The target is the bacterial ATP-dependent Clp protease adaptor ClpS.

Target sequence: MGKTKDTTSTPQGSTRTKEKVKDAPQTKQPSQWNVVLHDDDDHSYGYVMGMLVHLFGVSIPASYQMACEVDKSGRVICTTTYKEKAELKREQIHEFGADPAIPKCKGAMTATIEQVPGGNGGNKGGD

Starting nanobody, numbered sequentially along the chain: QVQLQESGGGLVQAGGSLRLSCAASGTILYLQVTGWYRQAPGKEREFVATIDFLGKITYADSVKGRFTISRDNAKNTVYLQMNSLKPEDTAVYYCAVRLPGLRGGRYVFYYWGQGTQVTVSS

Here is the predicted structure of the unmutated complex.
């Protein structure tokens, strides 16, 4: 059985969507997706600010403004980027852990992603 | 869990100086409101100084011009430099972290160190 070829060999395969085989050519721009952080009552400002600095590279003053926004509006857009990166950032938020300074806190905050309508993206930098 | 450890207290003559330190674990101090409070025997605990996550510093009127709060973010440590000490400054000094919560600040949590004694003799 030697090395039969095998698809292997090239796993660069694509799991992707081998089903897309027939998508007709569409005029398609890269979709843009917001990563949205949602408020809760189990996390502190310091937790949110530290997470935003770590995951998104924002400044301390910007992280404070974003924490105020999620506190006041119930949500804040952390970044706008292409889908695969937005999915990664959402998972990073979900894996960031509990706030050790809040005794009742059991886990990370919640994030979602949402597609920007009609979007061509400006990229917000950095991540 | 947040833990705070003060050091640097002691006995000093009036007019002297001391520098208190508060090292923290379980939280990053420059992302919180951090400060110093003191309690003299038989009195209620009173505010001395705070520094917030934007670097805004506030002092009690009784210590302005004599005490300086600062922090070293790399060491996760906040300091209180106390100059021109008076017998009225005699107290146990506590480091504290104030953590406002989200959702309209419904909860505010405080964590306290165990305190360090400062005694100023005349």
């Amino acid at each position: 059985m030697g090395k039969t070829k095998d698809t292997t060999s090239t796993p660069q395969g694509s799991t992707r969507t081998k089903e897309k085989v027939k998508d007709a050519p569409q005029t398609k721009q890269p979709s843009q997706w917001n990563v949205v952080l949602h408020d809760d009552d189990d996390h502190s400002y310091g937790y949110v600010m530290g997470m935003l600095v770590h995951l998104f590279g924002v400044s301390i003053p910007a992280s404070y403004q974003m924490a105020c926004e999620v506190d006041k509006s119930g949500r804040v857009i952390c970044t706008t980027t292409y889908k695969e990166k937005a999915e990664l950032k959402r998972e990073q938020i979900h894996e960031f852990g509990a706030d050790p300074a809040i005794p009742k806190c059991k886990g990370a905050m919640t994030a979602t992603i949402e597609q920007v309508p009609g979007g061509n993206g400006g990229n917000k930098g950095g991540d | 869990q947040v833990q705070l450890q003060e050091s640097g207290g002691g006995l000093v003559q009036a007019g002297g100086s001391l520098r208190l330190s508060c090292a923290a674990s379980g939280t990053i101090l420059y992302l919180q409101v951090t400060g110093w409070y003191r309690q003299a025997p038989g009195k209620e605990r009173e505010f001395v100084a705070t520094i917030d996550f934007l670097g805004k510093i506030t002092y009690a009127d009784s210590v302005k011009g004599r005490f300086t709060i600062s922090r070293d973010n790399a060491k996760n440590t906040v300091y209180l430099q106390m100059n021109s000490l008076k017998p009225e400054d005699t107290a146990v000094y506590y480091c504290a972290v104030r953590l406002p919560g989200l959702r309209g600040g419904r909860y505010v949590f405080y964590y306290w160190g165990q305190g360090t004694q400062v005694t100023v003799s005349s």

All structures here are computed, and every effect comes from comparing predicted interfaces rather than from measurement.

The first variant makes the substitution P100->M in the nanobody's CDR3, where proline rests against ClpS Y45 and shares a backbone hydrogen bond with it. The change is predicted to strengthen binding, and this design becomes the incumbent. Methionine keeps both interactions, while the binder's R106 gains a salt bridge to target D41. Removing the proline ring may let the loop settle more comfortably.

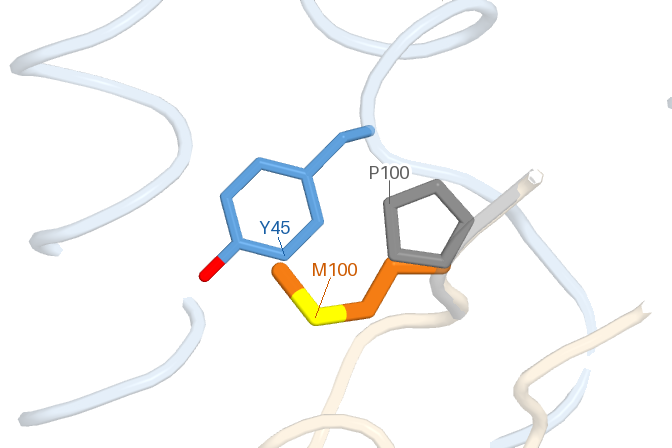
P100->M beside ClpS Y45, with the old side chain in gray, the new one in orange and the target in blue. These views use one predicted model apiece and draw its polar contacts as dashes; the text follows the consensus of the predictions, so the two can differ.

Next comes L31->V + F109->L. In CDR1, L31 touches the target's helical M49, and in CDR3, F109 lies against target I102. The pair is predicted to be tolerated without benefit, so the incumbent stays. Valine adds contact with ClpS G46, while L109 only grazes the target and the binder's Y107 meets I102 instead, perhaps compensating.

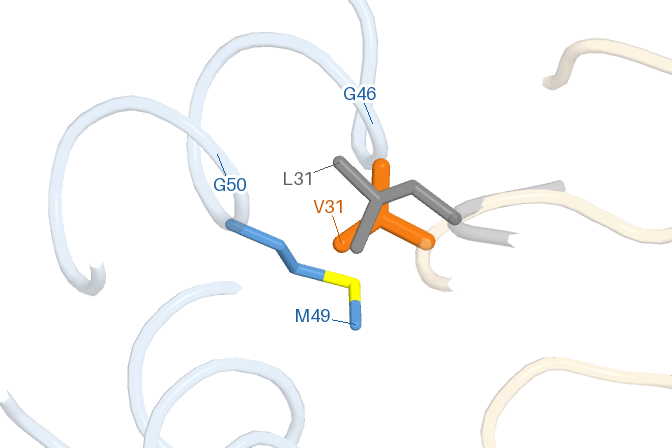
L31->V with target residues G46, M49 and G50.

L31->F puts an aromatic ring in place of the leucine that touches ClpS M49. Predicted binding is essentially unchanged, and the substitution is set aside. Phenylalanine spreads across target G46, M49, G50, V53 and I60, but the binder's R106 loses its salt bridge, which may offset the wider coverage.

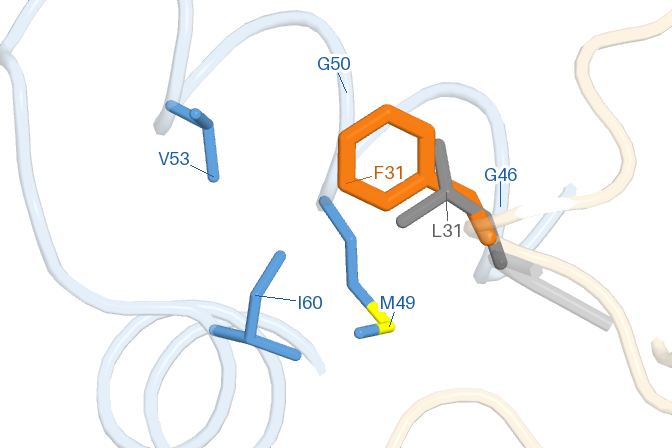
L31->F with ClpS G46, M49, G50, V53 and I60.

Q32->N + F109->L shortens a CDR1 glutamine that skims target G46 and replaces the ring lying on target I102. The combination is predicted to be neutral and is not kept. N32 remains at the fringe, and L109 just brushes ClpS A101 and I102, so neither offers a firm new contact.

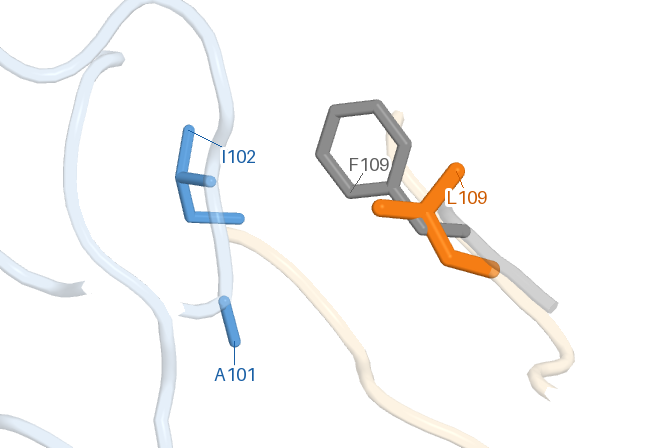
F109->L near target A101 and I102.

F53->P + T58->D + M100->P alters two loops. In CDR2, F53 sits against ClpS M49 and Y64, while T58 has no consistent partner; in CDR3, M100 holds target Y45. This variant is predicted to be severely damaging and is dropped. It cannot be placed reliably on the target, so there are no contacts to interpret, and no single substitution can take the blame.

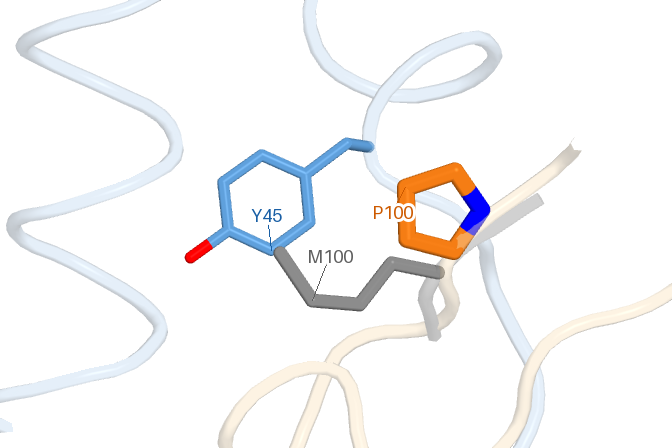
M100->P shown with ClpS Y45.

L31->F + L99->I changes the CDR1 leucine on target M49 and a CDR3 leucine on target A101. Together they are predicted to boost binding greatly, and both are carried forward. F31 again covers ClpS G46, M49, G50, V53 and I60, and the binder's R106 again loses its salt bridge. Since L31->F alone was neutral, I99 makes the difference, by itself or in concert with F31. It touches the same alanine as before, so contacts do not explain the gain; its branch near the backbone might steady the loop.

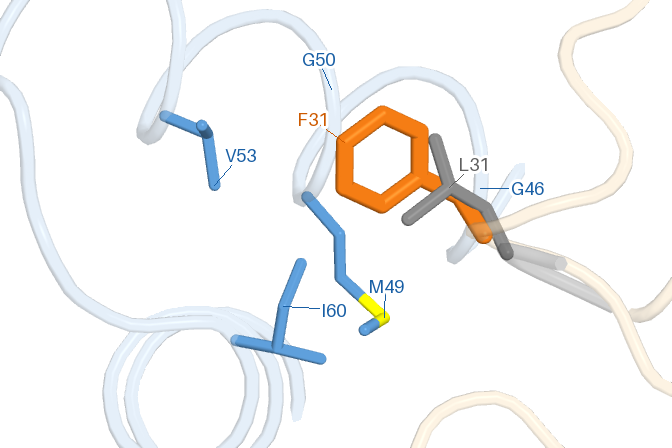
L31->F among target G46, M49, G50, V53 and I60.

F53->I + M100->K replaces the ring on ClpS M49 and Y64 and the methionine on ClpS Y45. The pair is predicted to be tolerated, leaving the incumbent in place. Both new residues keep those partners, and the binder's R103 gains a backbone hydrogen bond to target D39. Lysine's long aliphatic stem can plausibly stand in for methionine.

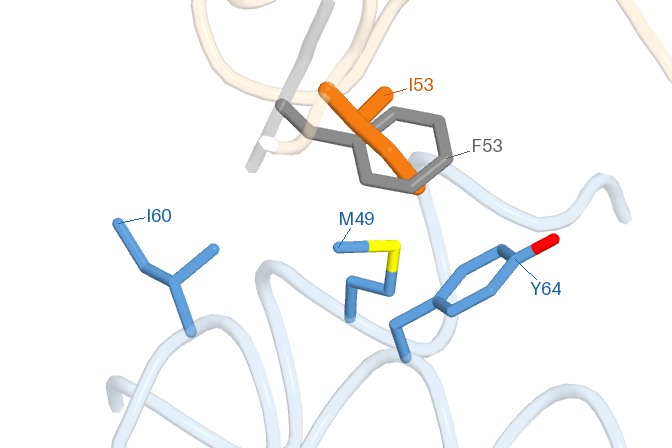
F53->I with target M49, I60 and Y64.

G104->Q adds a side chain at a CDR3 position that has no stable target contact in the incumbent. Predicted binding stays level, and glycine is retained. Q104 hydrogen bonds to ClpS D71 through its backbone, which suggests that the side chain itself adds little.

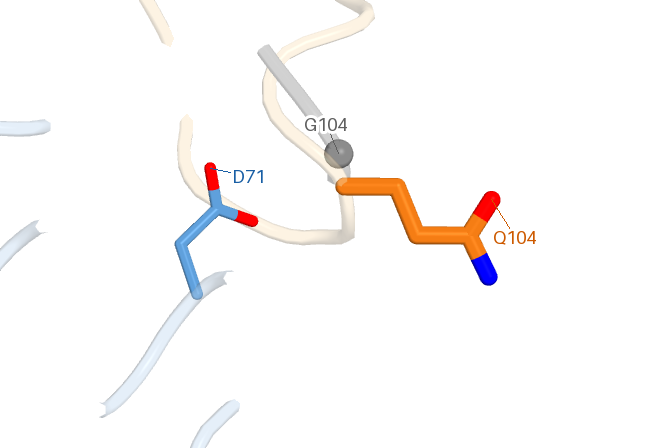
G104->Q beside ClpS D71.

In F53->W + L54->Y + L102->N, the CDR2 residues F53 and L54 start out on the target's helices, the former at M49 and Y64 and the latter at P61. CDR3's L102 nestles against ClpS H43, Y45 and V48, with a backbone hydrogen bond to H43. The variant is predicted to weaken binding and is discarded. The larger aromatics keep their partners, with W53 adding target I60, but N102 trades leucine's interactions for hydrogen bonds to target D39 and D40 and contact with D71. Losing that hydrophobic anchor is a likely cause, though it is not isolated here.

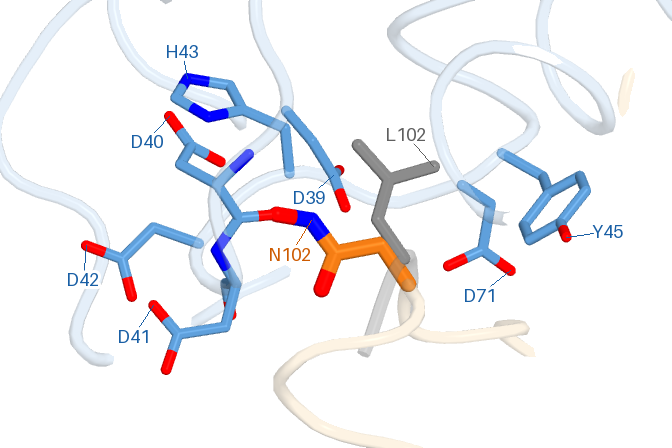
L102->N with target D39, D40, H43, Y45 and D71.

Q32->N now appears alone, at the CDR1 position that skims ClpS G46. It is predicted to be advantageous and joins the incumbent. Asparagine makes the same glancing contact, so the interface offers no clear reason. Its earlier neutral showing could reflect the accompanying F109->L or the absence of F31 and I99.

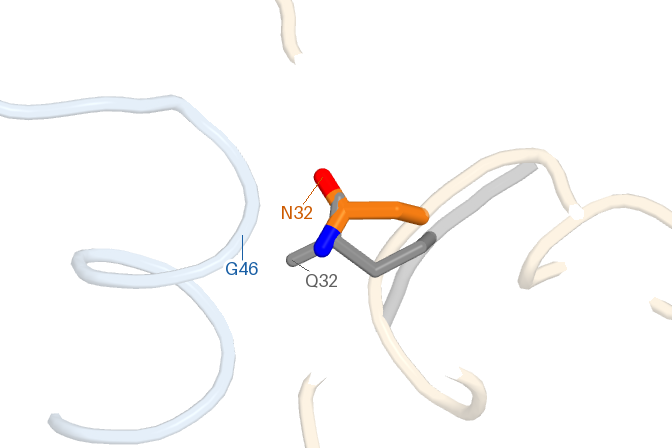
Q32->N near target G46.

M100->P returns the starting residue to the position that lies against ClpS Y45 and bonds to its backbone. The reversal is predicted to diminish binding, so methionine stays. Proline preserves both interactions, and the binder's F109 even gains contact with target P103. As in the first variant, the cost may lie in proline's constraint on the loop.

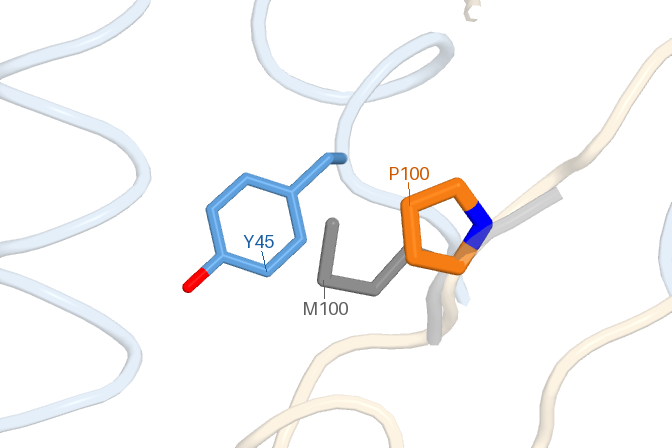
M100->P next to target Y45.

F31->Y + G101->P + R103->G spans CDR1 and CDR3. F31 covers the helical patch around ClpS M49, and G101 hovers near target H43, S44 and Y45. R103 lies along target D39 and D41, forming a salt bridge with D39 and a backbone hydrogen bond to D71. The trio is predicted to strengthen binding and is adopted. Y31 covers the same patch, P101 reaches target I102, and the binder's L102 gains contact with D71, while G103 keeps only the backbone bond. Proline's packing and rigidity may outweigh the lost salt bridge, but the contributions cannot be separated.

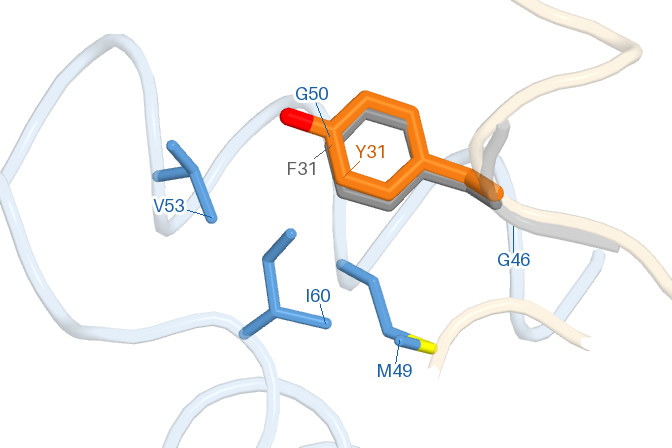
F31->Y with ClpS G46, M49, G50, V53 and I60.

F53->P + F109->Y replaces one phenylalanine that currently touches target M49, I60 and Y64, and another on target I102. The pair is predicted to be tolerated but brings no gain, and the incumbent stands. P53 retains only M49, though neighboring L54 takes up I60 and Y64, possibly filling the gap. Y109 adds ClpS P103, and the binder's L102 loses its packing against target H43. Proline at 53 is therefore not always disruptive in these predictions.

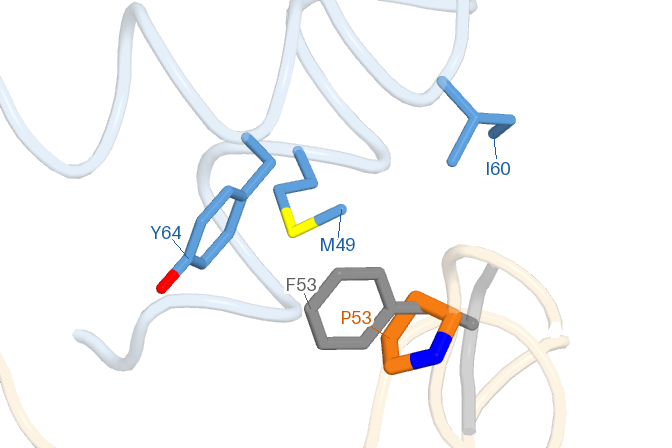
F53->P near ClpS M49, I60 and Y64.

Y30->V + G103->R shrinks a CDR1 tyrosine resting on target I60 and restores arginine where glycine offers just a backbone bond to target D71. This is predicted to boost binding, making a new incumbent. R103 keeps that bond, stretches along ClpS D39, D40 and D41, and forms a salt bridge with D39. V30 scarcely reaches I60, while the binder's L102 and G104 let go of target V48 and D71, respectively. Matching the acidic loop with a positive charge is the likeliest benefit, although valine may contribute.

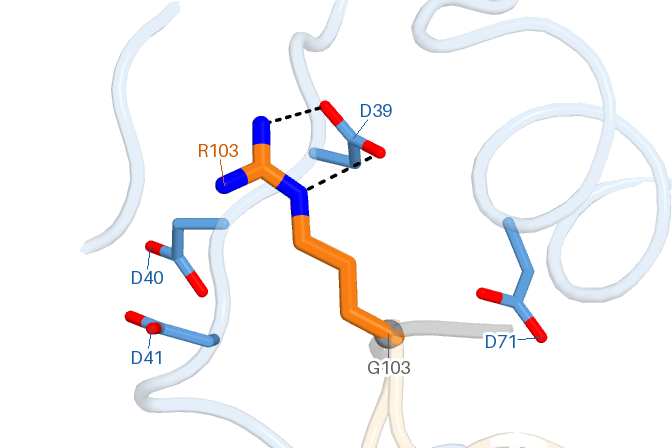
G103->R with target D39, D40, D41 and D71.

Y31->R + F53->Y + L54->F reworks the side facing the ClpS helices. Y31 spans target G46, M49, G50, V53 and I60, F53 meets M49 and Y64, and L54 touches P61. The set is predicted to be damaging and is not kept. Both CDR2 residues broaden their contacts, but R31 holds only the target's glycines. Elsewhere, the binder's L102 regains target V48, and framework V2 loses target A101. A charged, flexible chain probably covers the nonpolar patch less well than a ring, though the other substitutions may share the cost.

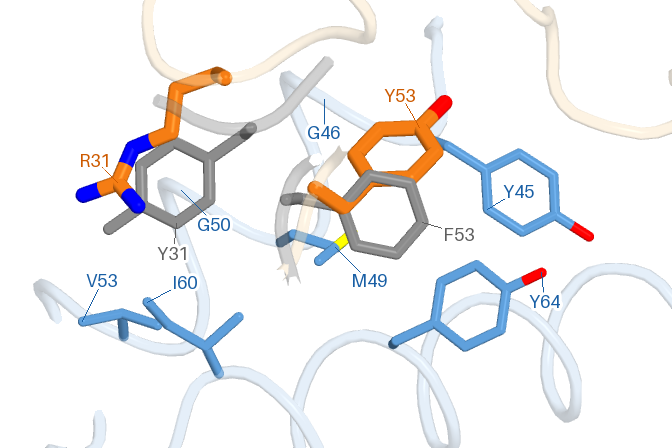
Y31->R + F53->Y with ClpS Y45, G46, M49, G50, V53, I60 and Y64.

L102->I swaps isomers at the CDR3 position that touches target D39, H43, Y45 and D71. It is predicted to be neutral, so leucine remains. Isoleucine preserves those contacts and the backbone bond to H43 and adds target V48, while the binder's R103 slips off target D41. Either branched hydrophobic side chain seems to fit.

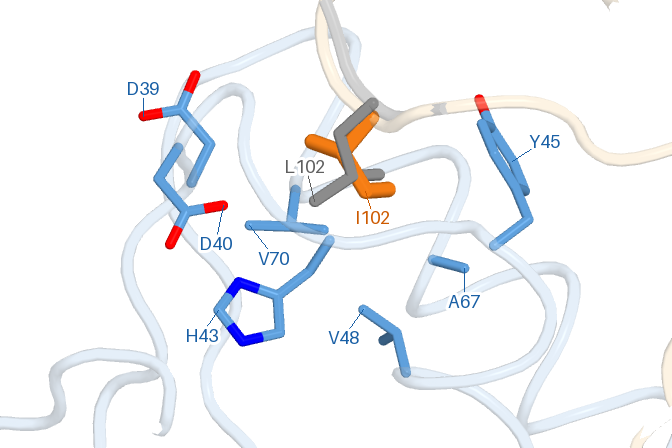
L102->I with target D39, H43, Y45 and V48.

I99->F + R103->A enlarges the residue on ClpS A101 and trims the arginine lying along ClpS D39, D40 and D41. The pair is predicted to weaken binding and is rejected. F99 finds no new partner, and A103 keeps only the backbone bond to target D71. The binder's L102 picks up target S44 and V48, and its G104 bonds to D71, apparently too little to offset the lost salt bridge or the extra bulk at 99.

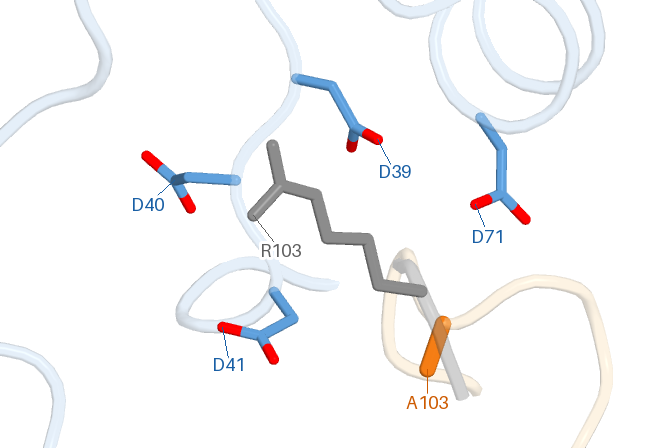
R103->A with ClpS D39, D40, D41 and D71.

I28->V shortens a CDR1 residue that only brushes target A101. Predicted binding is about the same, and the incumbent is unchanged. Valine has no lasting contact with ClpS, suggesting that the original touch counted for little.

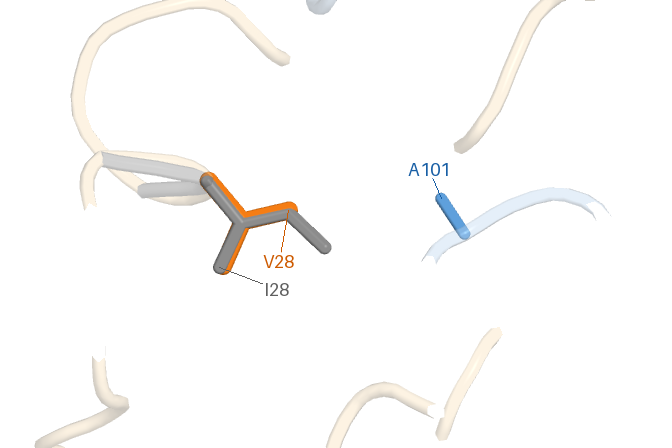
I28->V shown with target A101.

The best design overall carries Y30->V + L31->Y + Q32->N + L99->I + P100->M + G101->P and is predicted to bind far more strongly than the starting nanobody, with a confidently modelled interface.

Its sequence: QVQLQESGGGLVQAGGSLRLSCAASGTILVYNVTGWYRQAPGKEREFVATIDFLGKITYADSVKGRFTISRDNAKNTVYLQMNSLKPEDTAVYYCAVRIMPLRGGRYVFYYWGQGTQVTVSS

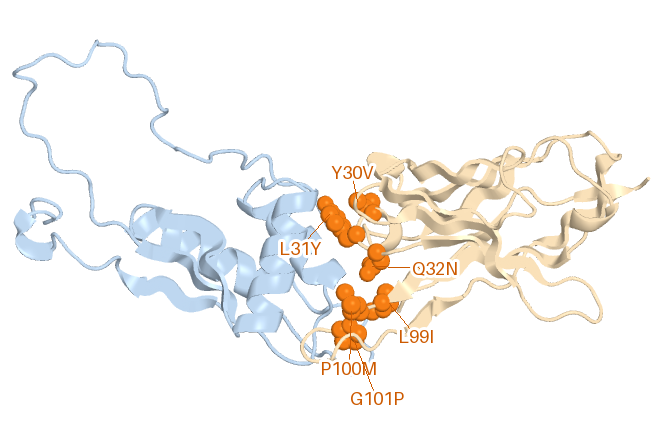
The whole final complex, with ClpS in pale blue, the nanobody in pale orange and the side chains that differ from the start as orange spheres.

Against ClpS, the predictions favor a CDR3 that combines hydrophobic packing with a well-placed positive charge. Leucine or isoleucine at 102 sits against target H43 and Y45, while arginine at 103 meets the target's acidic D39 to D41 loop. Position 100 bonds to the backbone of target Y45 and suits a long, flexible side chain such as methionine. Isoleucine is favored at 99, where it joins the binder's V2 and Y111 around target A101, and the binder's P101 and F109 cover target I102.

On the target's helices, the favored designs place an aromatic ring at binder position 31, supported by nonpolar residues at 53 and 54, with some latitude in shape at 53. Asparagine at 32 helps in this setting despite hardly touching the target. The predictions argue most directly against proline at 100. They also advise caution with arginine at 31, asparagine at 102, phenylalanine at 99, alanine at 103 and aspartate at 58, each seen only in a combination predicted to diminish binding.